# Refining a helical minibinder against an HPt domain

The target was an HPt domain-containing protein from Planctomycetaceae, and the binder was an 89-residue minibinder that approached it with two helices.

Target sequence: MISTQNLEPVRSEYADDEDFAELLEMFAEEIPDRRQRLEAAFADQNIEEVKTLAHQLKGAGGGYGYPDLTVVAARLESACKELDSAAMQTHYEALHAYLARITH

Starting binder: EEEEEEEEEEEEEEDEEVRREFRRLNAEKREERRRRIKRGIRRRVRAAGASEEEVEAALARKEEIIDAMLDSLLEGLLRRFRRALAAAA

A model of the two together, with the target as the first chain:
Amino acid sequence: MISTQNLEPVRSEYADDEDFAELLEMFAEEIPDRRQRLEAAFADQNIEEVKTLAHQLKGAGGGYGYPDLTVVAARLESACKELDSAAMQTHYEALHAYLARITH
Amino acid sequence: EEEEEEEEEEEEEEDEEVRREFRRLNAEKREERRRRIKRGIRRRVRAAGASEEEVEAALARKEEIIDAMLDSLLEGLLRRFRRALAAAA
């Protein structure tokens, strides 16, 4: 699915709530680093690190109000647990692309 | 094989101990941020004309969200802390 929607920023469920603005900004500022580490871990075939990074992003999705992040991250984590190389590739690509859309 | 399993269990216990210690060391900062966010919520809800009962109800609705975000922040800080330790070794 390639469309302009895949290039649009993803907003948190709490994005319009001033009470959470600082925390949401801090999270978004961390995302490039997490994305880069996910990329490096996947390139090195470090399945345990990919699983760990996916697990952390799954939890962060719930905490920061990004339910689609949780879904995509959970799929990658599960693929890592099953050692399913094809699923790992698919869900890594989805998670890696998704993270680029989270901006402050 | 049994030796490998014991080594993995010991590593997991060390990881949990580091996580627990990190949270303990950062507990005051976490609580300080929690209080600041809650003060902001109270101020905004009162400014809208809410009673004190309504203020506390609004706060209660957001407390779980606040705590979930603060927990995620601490996990992110812990990740950066561990990376810094590994780089220094």

The site was mostly helical. It combined a hydrophobic patch (Tyr14, Phe20, Leu23, Met26, Tyr64), a stretch of very small residues (Gly59, Ala60, Gly63) and an acidic border (Asp17, Glu18, Asp19, Glu22, Glu30, Asp33), with Arg34, Arg37 and Gln56 nearby. All structures and outcomes here came from computational prediction, and real binding may differ.

The starting design served as the first lead, and each round made replacements in the current lead of the time.

## The hydrophobic patch and its edges

In round 1, I37Y + L73S + G76K seemed to diminish predicted affinity sharply. Binder Ile37 had rested on target Leu23, Leu73 had covered Met26 and formed a backbone hydrogen bond to Tyr64, and Gly76 had grazed Arg34. The variant could not be placed reliably. Losing a hydrophobic side chain or bringing lysine near an arginine might have hurt, but the causes could not be separated.

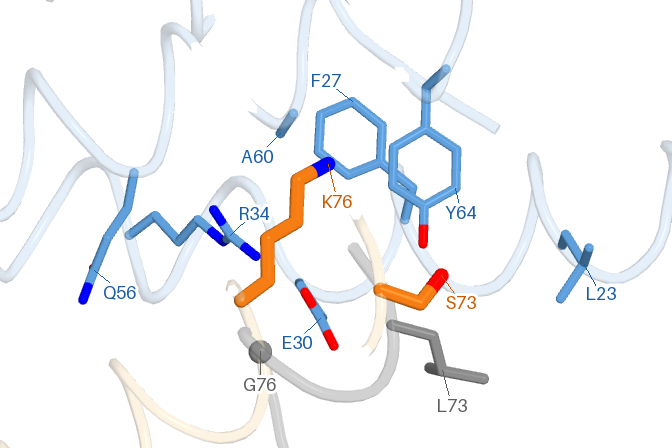
L73S and G76K laid onto the earlier pose near target Leu23, Glu30, Arg34 and Tyr64, with old side chains gray, new ones orange and target residues blue. These views use one predicted model apiece and draw its polar contacts as dashes; the description keeps to bonds found in a majority of the models.

In round 2, G40A produced modelled binding equivalent to that of the current lead. Glycine and alanine alike only brushed target Asp19, so the added methyl group apparently found little to do. The replacement was not kept.

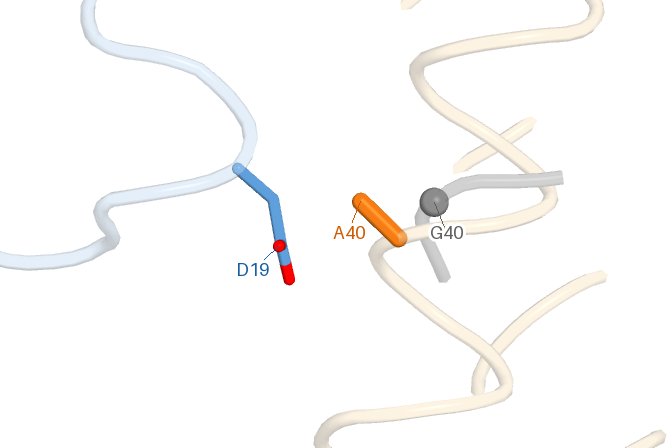
G40A beside target Asp19.

By the model's reckoning, round 3's S72N variant was as good a binder as the current lead. Asparagine lay against target Tyr64 just as serine had, while binder Met69 lost touch with Leu24. A larger polar side chain reached no new partner, and serine stayed.

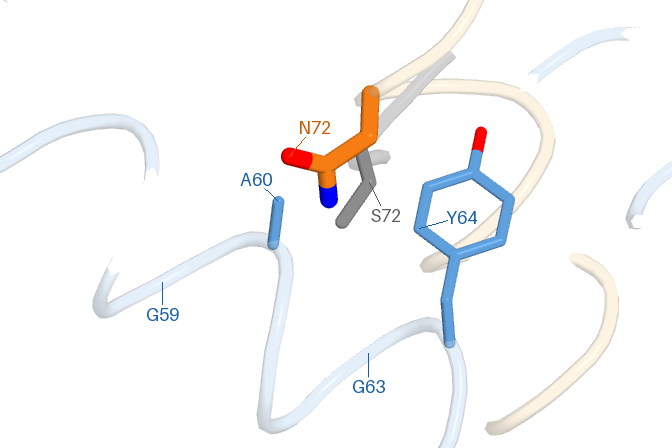
S72N with target Gly59, Ala60, Gly63 and Tyr64.

In round 4, S72L seemed to enhance predicted affinity greatly. Where serine had met only target Tyr64, leucine also reached Ala60 and Gly63, although binder Met69 again lost Leu24. Glycine and alanine leave room on a helix surface, and leucine probably filled it with nonpolar bulk that neither serine nor asparagine could supply. This variant became the current lead.

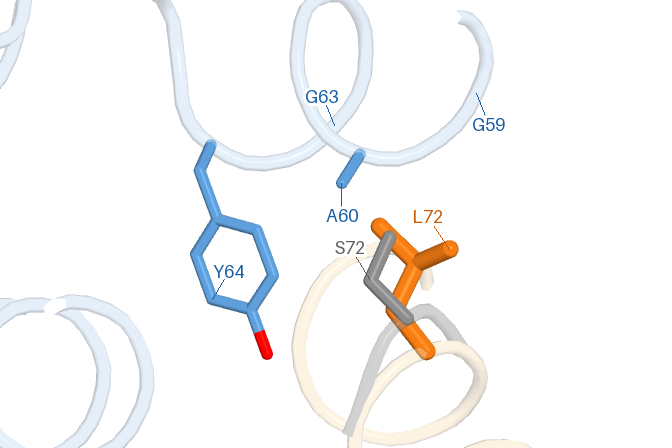
S72L with target Gly59, Ala60, Gly63 and Tyr64.

In round 5, I37V + R79K produced looser modelled binding than the current lead and was dropped. Binder Val37 still met target Leu23, but Lys79 only skimmed Gln56, against which arginine had packed. Binder Arg33 lost its salt bridge to Glu22, and Arg83 traded Asp33 for Glu49. Both replacements shortened a side chain, and either might have loosened the fit.

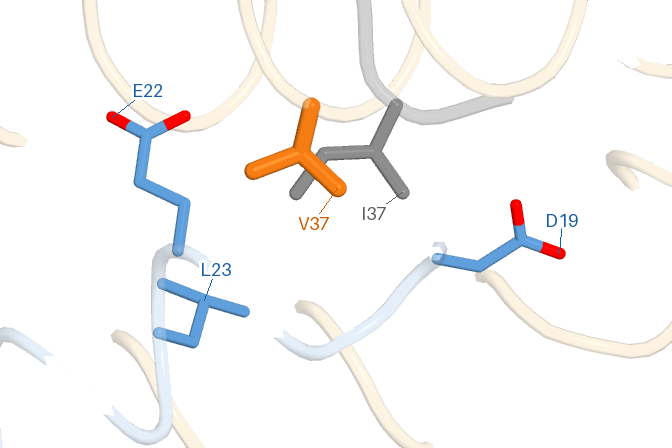
I37V near target Asp19, Glu22 and Leu23.

Round 6's I37V + M69F variant was, by the model's reckoning, a much weaker binder and was discarded. No dependable pose emerged. Binder Ile37 had contacted target Leu23, while Met69 had nestled among Tyr14, Phe20, Leu23 and Tyr64. A rigid ring may not fit where flexible methionine did, though Val37 could also have contributed.

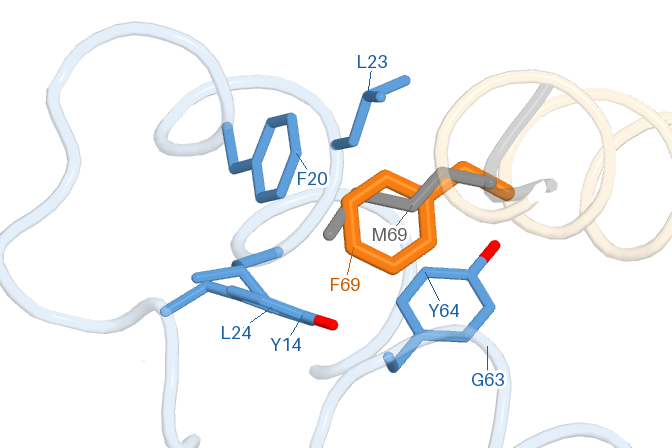
M69F among target Tyr14, Phe20, Leu23 and Tyr64.

In round 7, R36I + L70F + L73V seemed to diminish predicted affinity severely, leaving the lead unchanged. Binder Arg36 had paired with target Glu22, Leu70 had sat on Leu23, and Leu73 on Met26. The variant removed that charge and reshaped both hydrophobic contacts at once. With no trustworthy pose to inspect, no single replacement could be blamed.

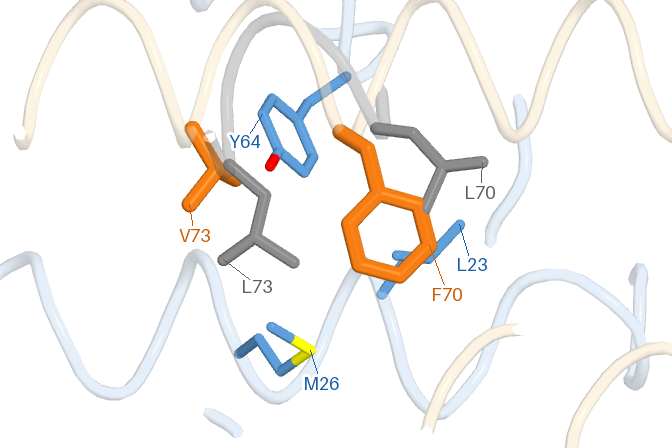
L73V and L70F near target Leu23, Met26 and Tyr64.

## The acidic border

In round 8, K62P gave computed binding on a par with the current lead and was not adopted. Binder Lys62 had bridged target Asp17 and Asp19 and leaned on Phe20, whereas proline made no lasting contact. The binder shifted, giving up contacts from Arg36, Ile41 and Arg44, while Arg33, Ile37 and Arg39 found target Leu23, Phe20 and Asp19, respectively. The new arrangement may have offset the losses.

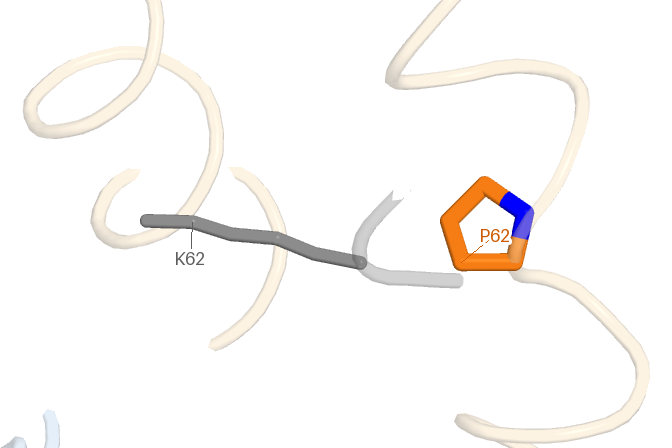
K62P, with the old binder laid onto the new pose and no target residue close enough to draw.

The model reckoned round 9's R33Y + R80D variant a weaker binder than the current lead, and it was set aside. Binder Tyr33 kept arginine's contact with target Met26 but could not replace its salt bridge to Glu22. Binder Asp80 lost the bridge to Glu30 and gained one to target Arg37, while sitting close to the like-charged Asp33. Binder Arg83 also switched from Asp33 to Glu49. Removing positive charge along an acidic surface was a plausible cause.

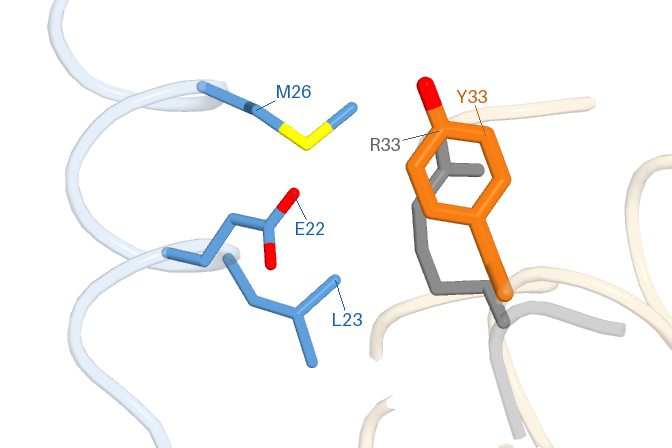
R33Y near target Glu22, Leu23 and Met26.

In round 10, I37Y + G76S seemed to enhance predicted affinity, and the pair was carried forward. Binder Tyr37 preserved isoleucine's contact with target Leu23 and also packed against and hydrogen-bonded to Glu22, which lost its bridge to binder Arg33. Ser76 donated a hydrogen bond to target Glu30, where glycine had held no steady contact. Hydroxyl groups suit carboxylates, so either replacement could have helped. Tyr37 had also appeared in round 1, which suggested that its companions or the earlier background explained that setback.

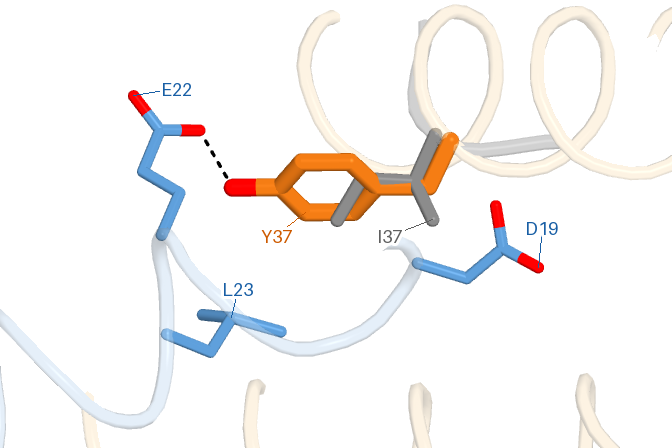
I37Y near target Asp19, Glu22 and Leu23.

## Around target Phe20 and Leu23

In round 11, I66L produced modelled binding equivalent to that of the current lead and was not retained. Isoleucine had packed against target Phe20, while leucine made only glancing contact with Phe20 and Leu23. Binder Met69 also lost its backbone hydrogen bond to Tyr64. The position appeared to accept either isomer.

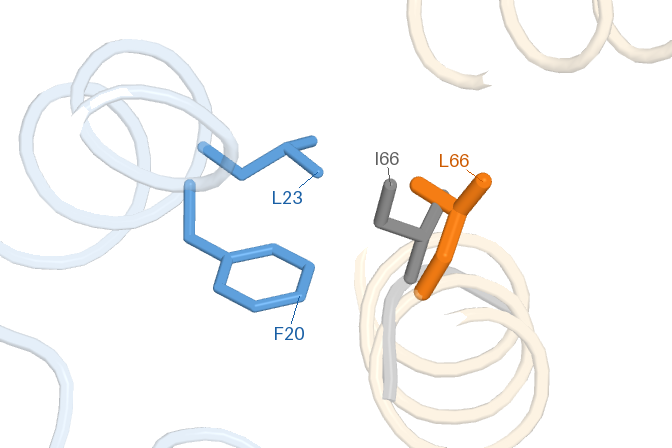
I66L beside target Phe20 and Leu23.

By the model's reckoning, round 12's G40A + K62N + L70F variant was far weaker than the current lead, which stayed in place. The pose moved: binder Ala40 met target Phe20 rather than Asp19, Asn62 kept none of lysine's contacts, and Phe70 took over leucine's contact with Leu23. Binder Tyr37 left Glu22 for Phe20 and the Gly63 backbone. Earlier leads had tolerated G40A and the loss of Lys62, so suspicion fell on bulky Phe70, also present in round 7 but never tested alone.

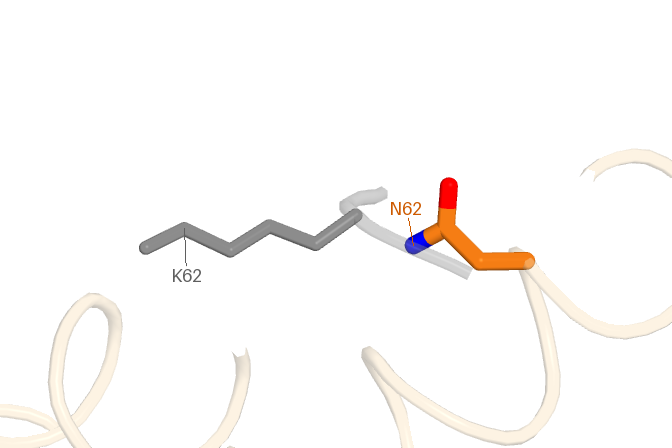
K62N, with the old binder laid onto the new pose and no target residue within drawing range.

In round 13, N26Q + I66L + R79N seemed to raise predicted affinity, and this variant became the current lead. Binder position 26 made no steady contact before or after, and Leu66 packed on target Phe20 as isoleucine had. Asn79 only grazed Gln56, giving up arginine's hydrogen bond there but removing a positive charge near target Arg34. Since I66L alone had been neutral, relief of that repulsion was one possibility, and Lys79 in round 5 had kept the charge. No new contact explained the gain.

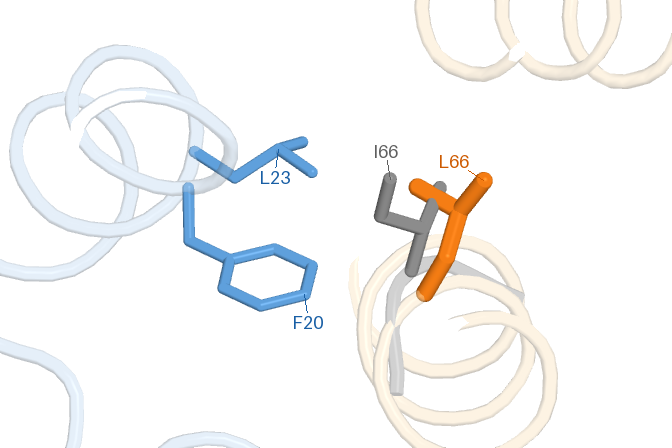
I66L with target Phe20 and Leu23.

## The rim and outlying positions

In round 14, V18L + R30F + A68Q yielded computed binding comparable to the current lead and was not kept. Binder positions 18 and 30 had no persistent partner before or after. Gln68 brushed target Gly62 as well as Gly63, which alanine had already skimmed. Nearby, binder Arg33 regained Glu22 and Leu66 lost Phe20, with no apparent net benefit.

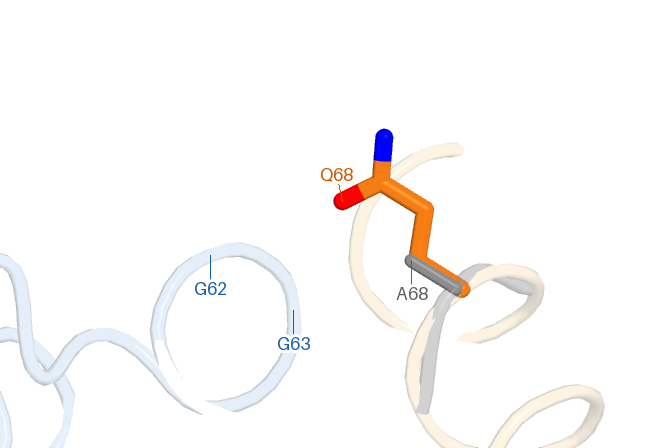
A68Q near target Gly62 and Gly63.

The model rated round 15's A68Q + R80K variant as good a binder as the current lead, which was retained. Binder Gln68 again only skirted target Gly62 and Gly63. Lys80 maintained arginine's salt bridge to Glu30 and also packed against it. Read alongside the aspartate in round 9, this suggested that positive charge mattered more here than which residue supplied it.

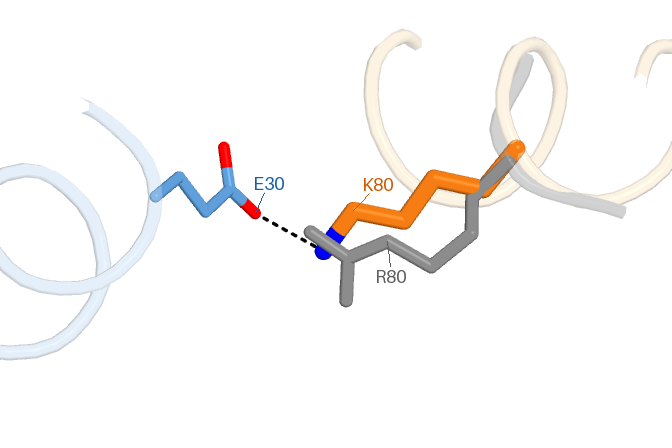
R80K beside target Glu30.

In round 16, E16K + K29E + K38M seemed to leave predicted affinity intact and was not carried forward. None of these binder positions engaged the target steadily with either side chain, which probably explained why even charge reversals mattered little. Binder Leu66 lost its contact with target Phe20 at no evident cost.

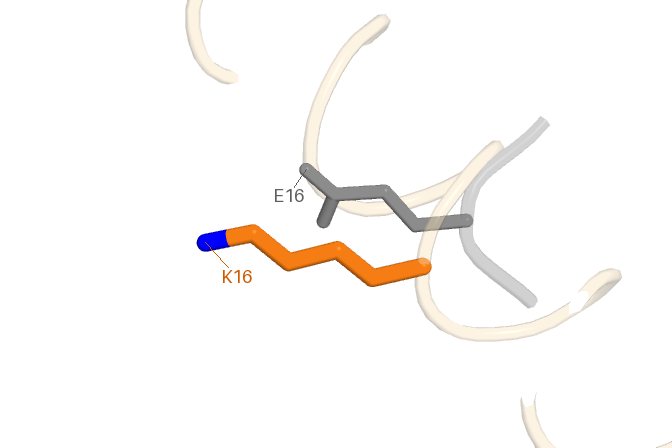
E16K, with no target residue near enough to draw.

## What this target wants from a binder

The best design was the round 13 variant, carrying N26Q + I37Y + I66L + S72L + G76S + R79N. It was predicted to bind far better than the starting design, with a confidently modelled interface.

Final binder: EEEEEEEEEEEEEEDEEVRREFRRLQAEKREERRRRYKRGIRRRVRAAGASEEEVEAALARKEEILDAMLDLLLESLLNRFRRALAAAA

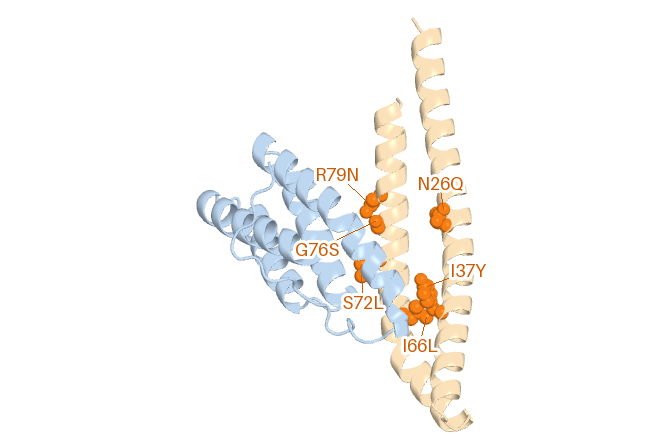
The whole final complex, with the target pale blue, the binder pale orange and side chains that differ from the start as orange spheres.

The predictions favored an aliphatic core. The clearest evidence was for binder Leu72, which covered target Gly59, Ala60, Gly63 and Tyr64 more fully than small polar residues had. Beside it, binder Ile65, Leu66, Met69, Leu70 and Leu73 spread over target Tyr14, Phe20, Leu23 and Met26.

Around that core, the predictions favored hydrogen-bond donors and positive charges facing acids. Binder Tyr37 and Ser76, beneficial as a pair, engaged target Glu22 and Glu30. Binder Arg36, Arg44, Lys62, Arg80 and Arg83 supplied salt bridges, although Lys62 could be lost with a shift in pose and lysine served at position 80. Neutral asparagine at position 79, near target Arg34, was part of a favorable combination.

The predictions argued against phenylalanine at binder position 69 or 70, smaller residues at 73, valine at 37 and negative charge at 80, though each was tested only alongside other replacements. Changes confined to positions away from the target offered no predicted gain.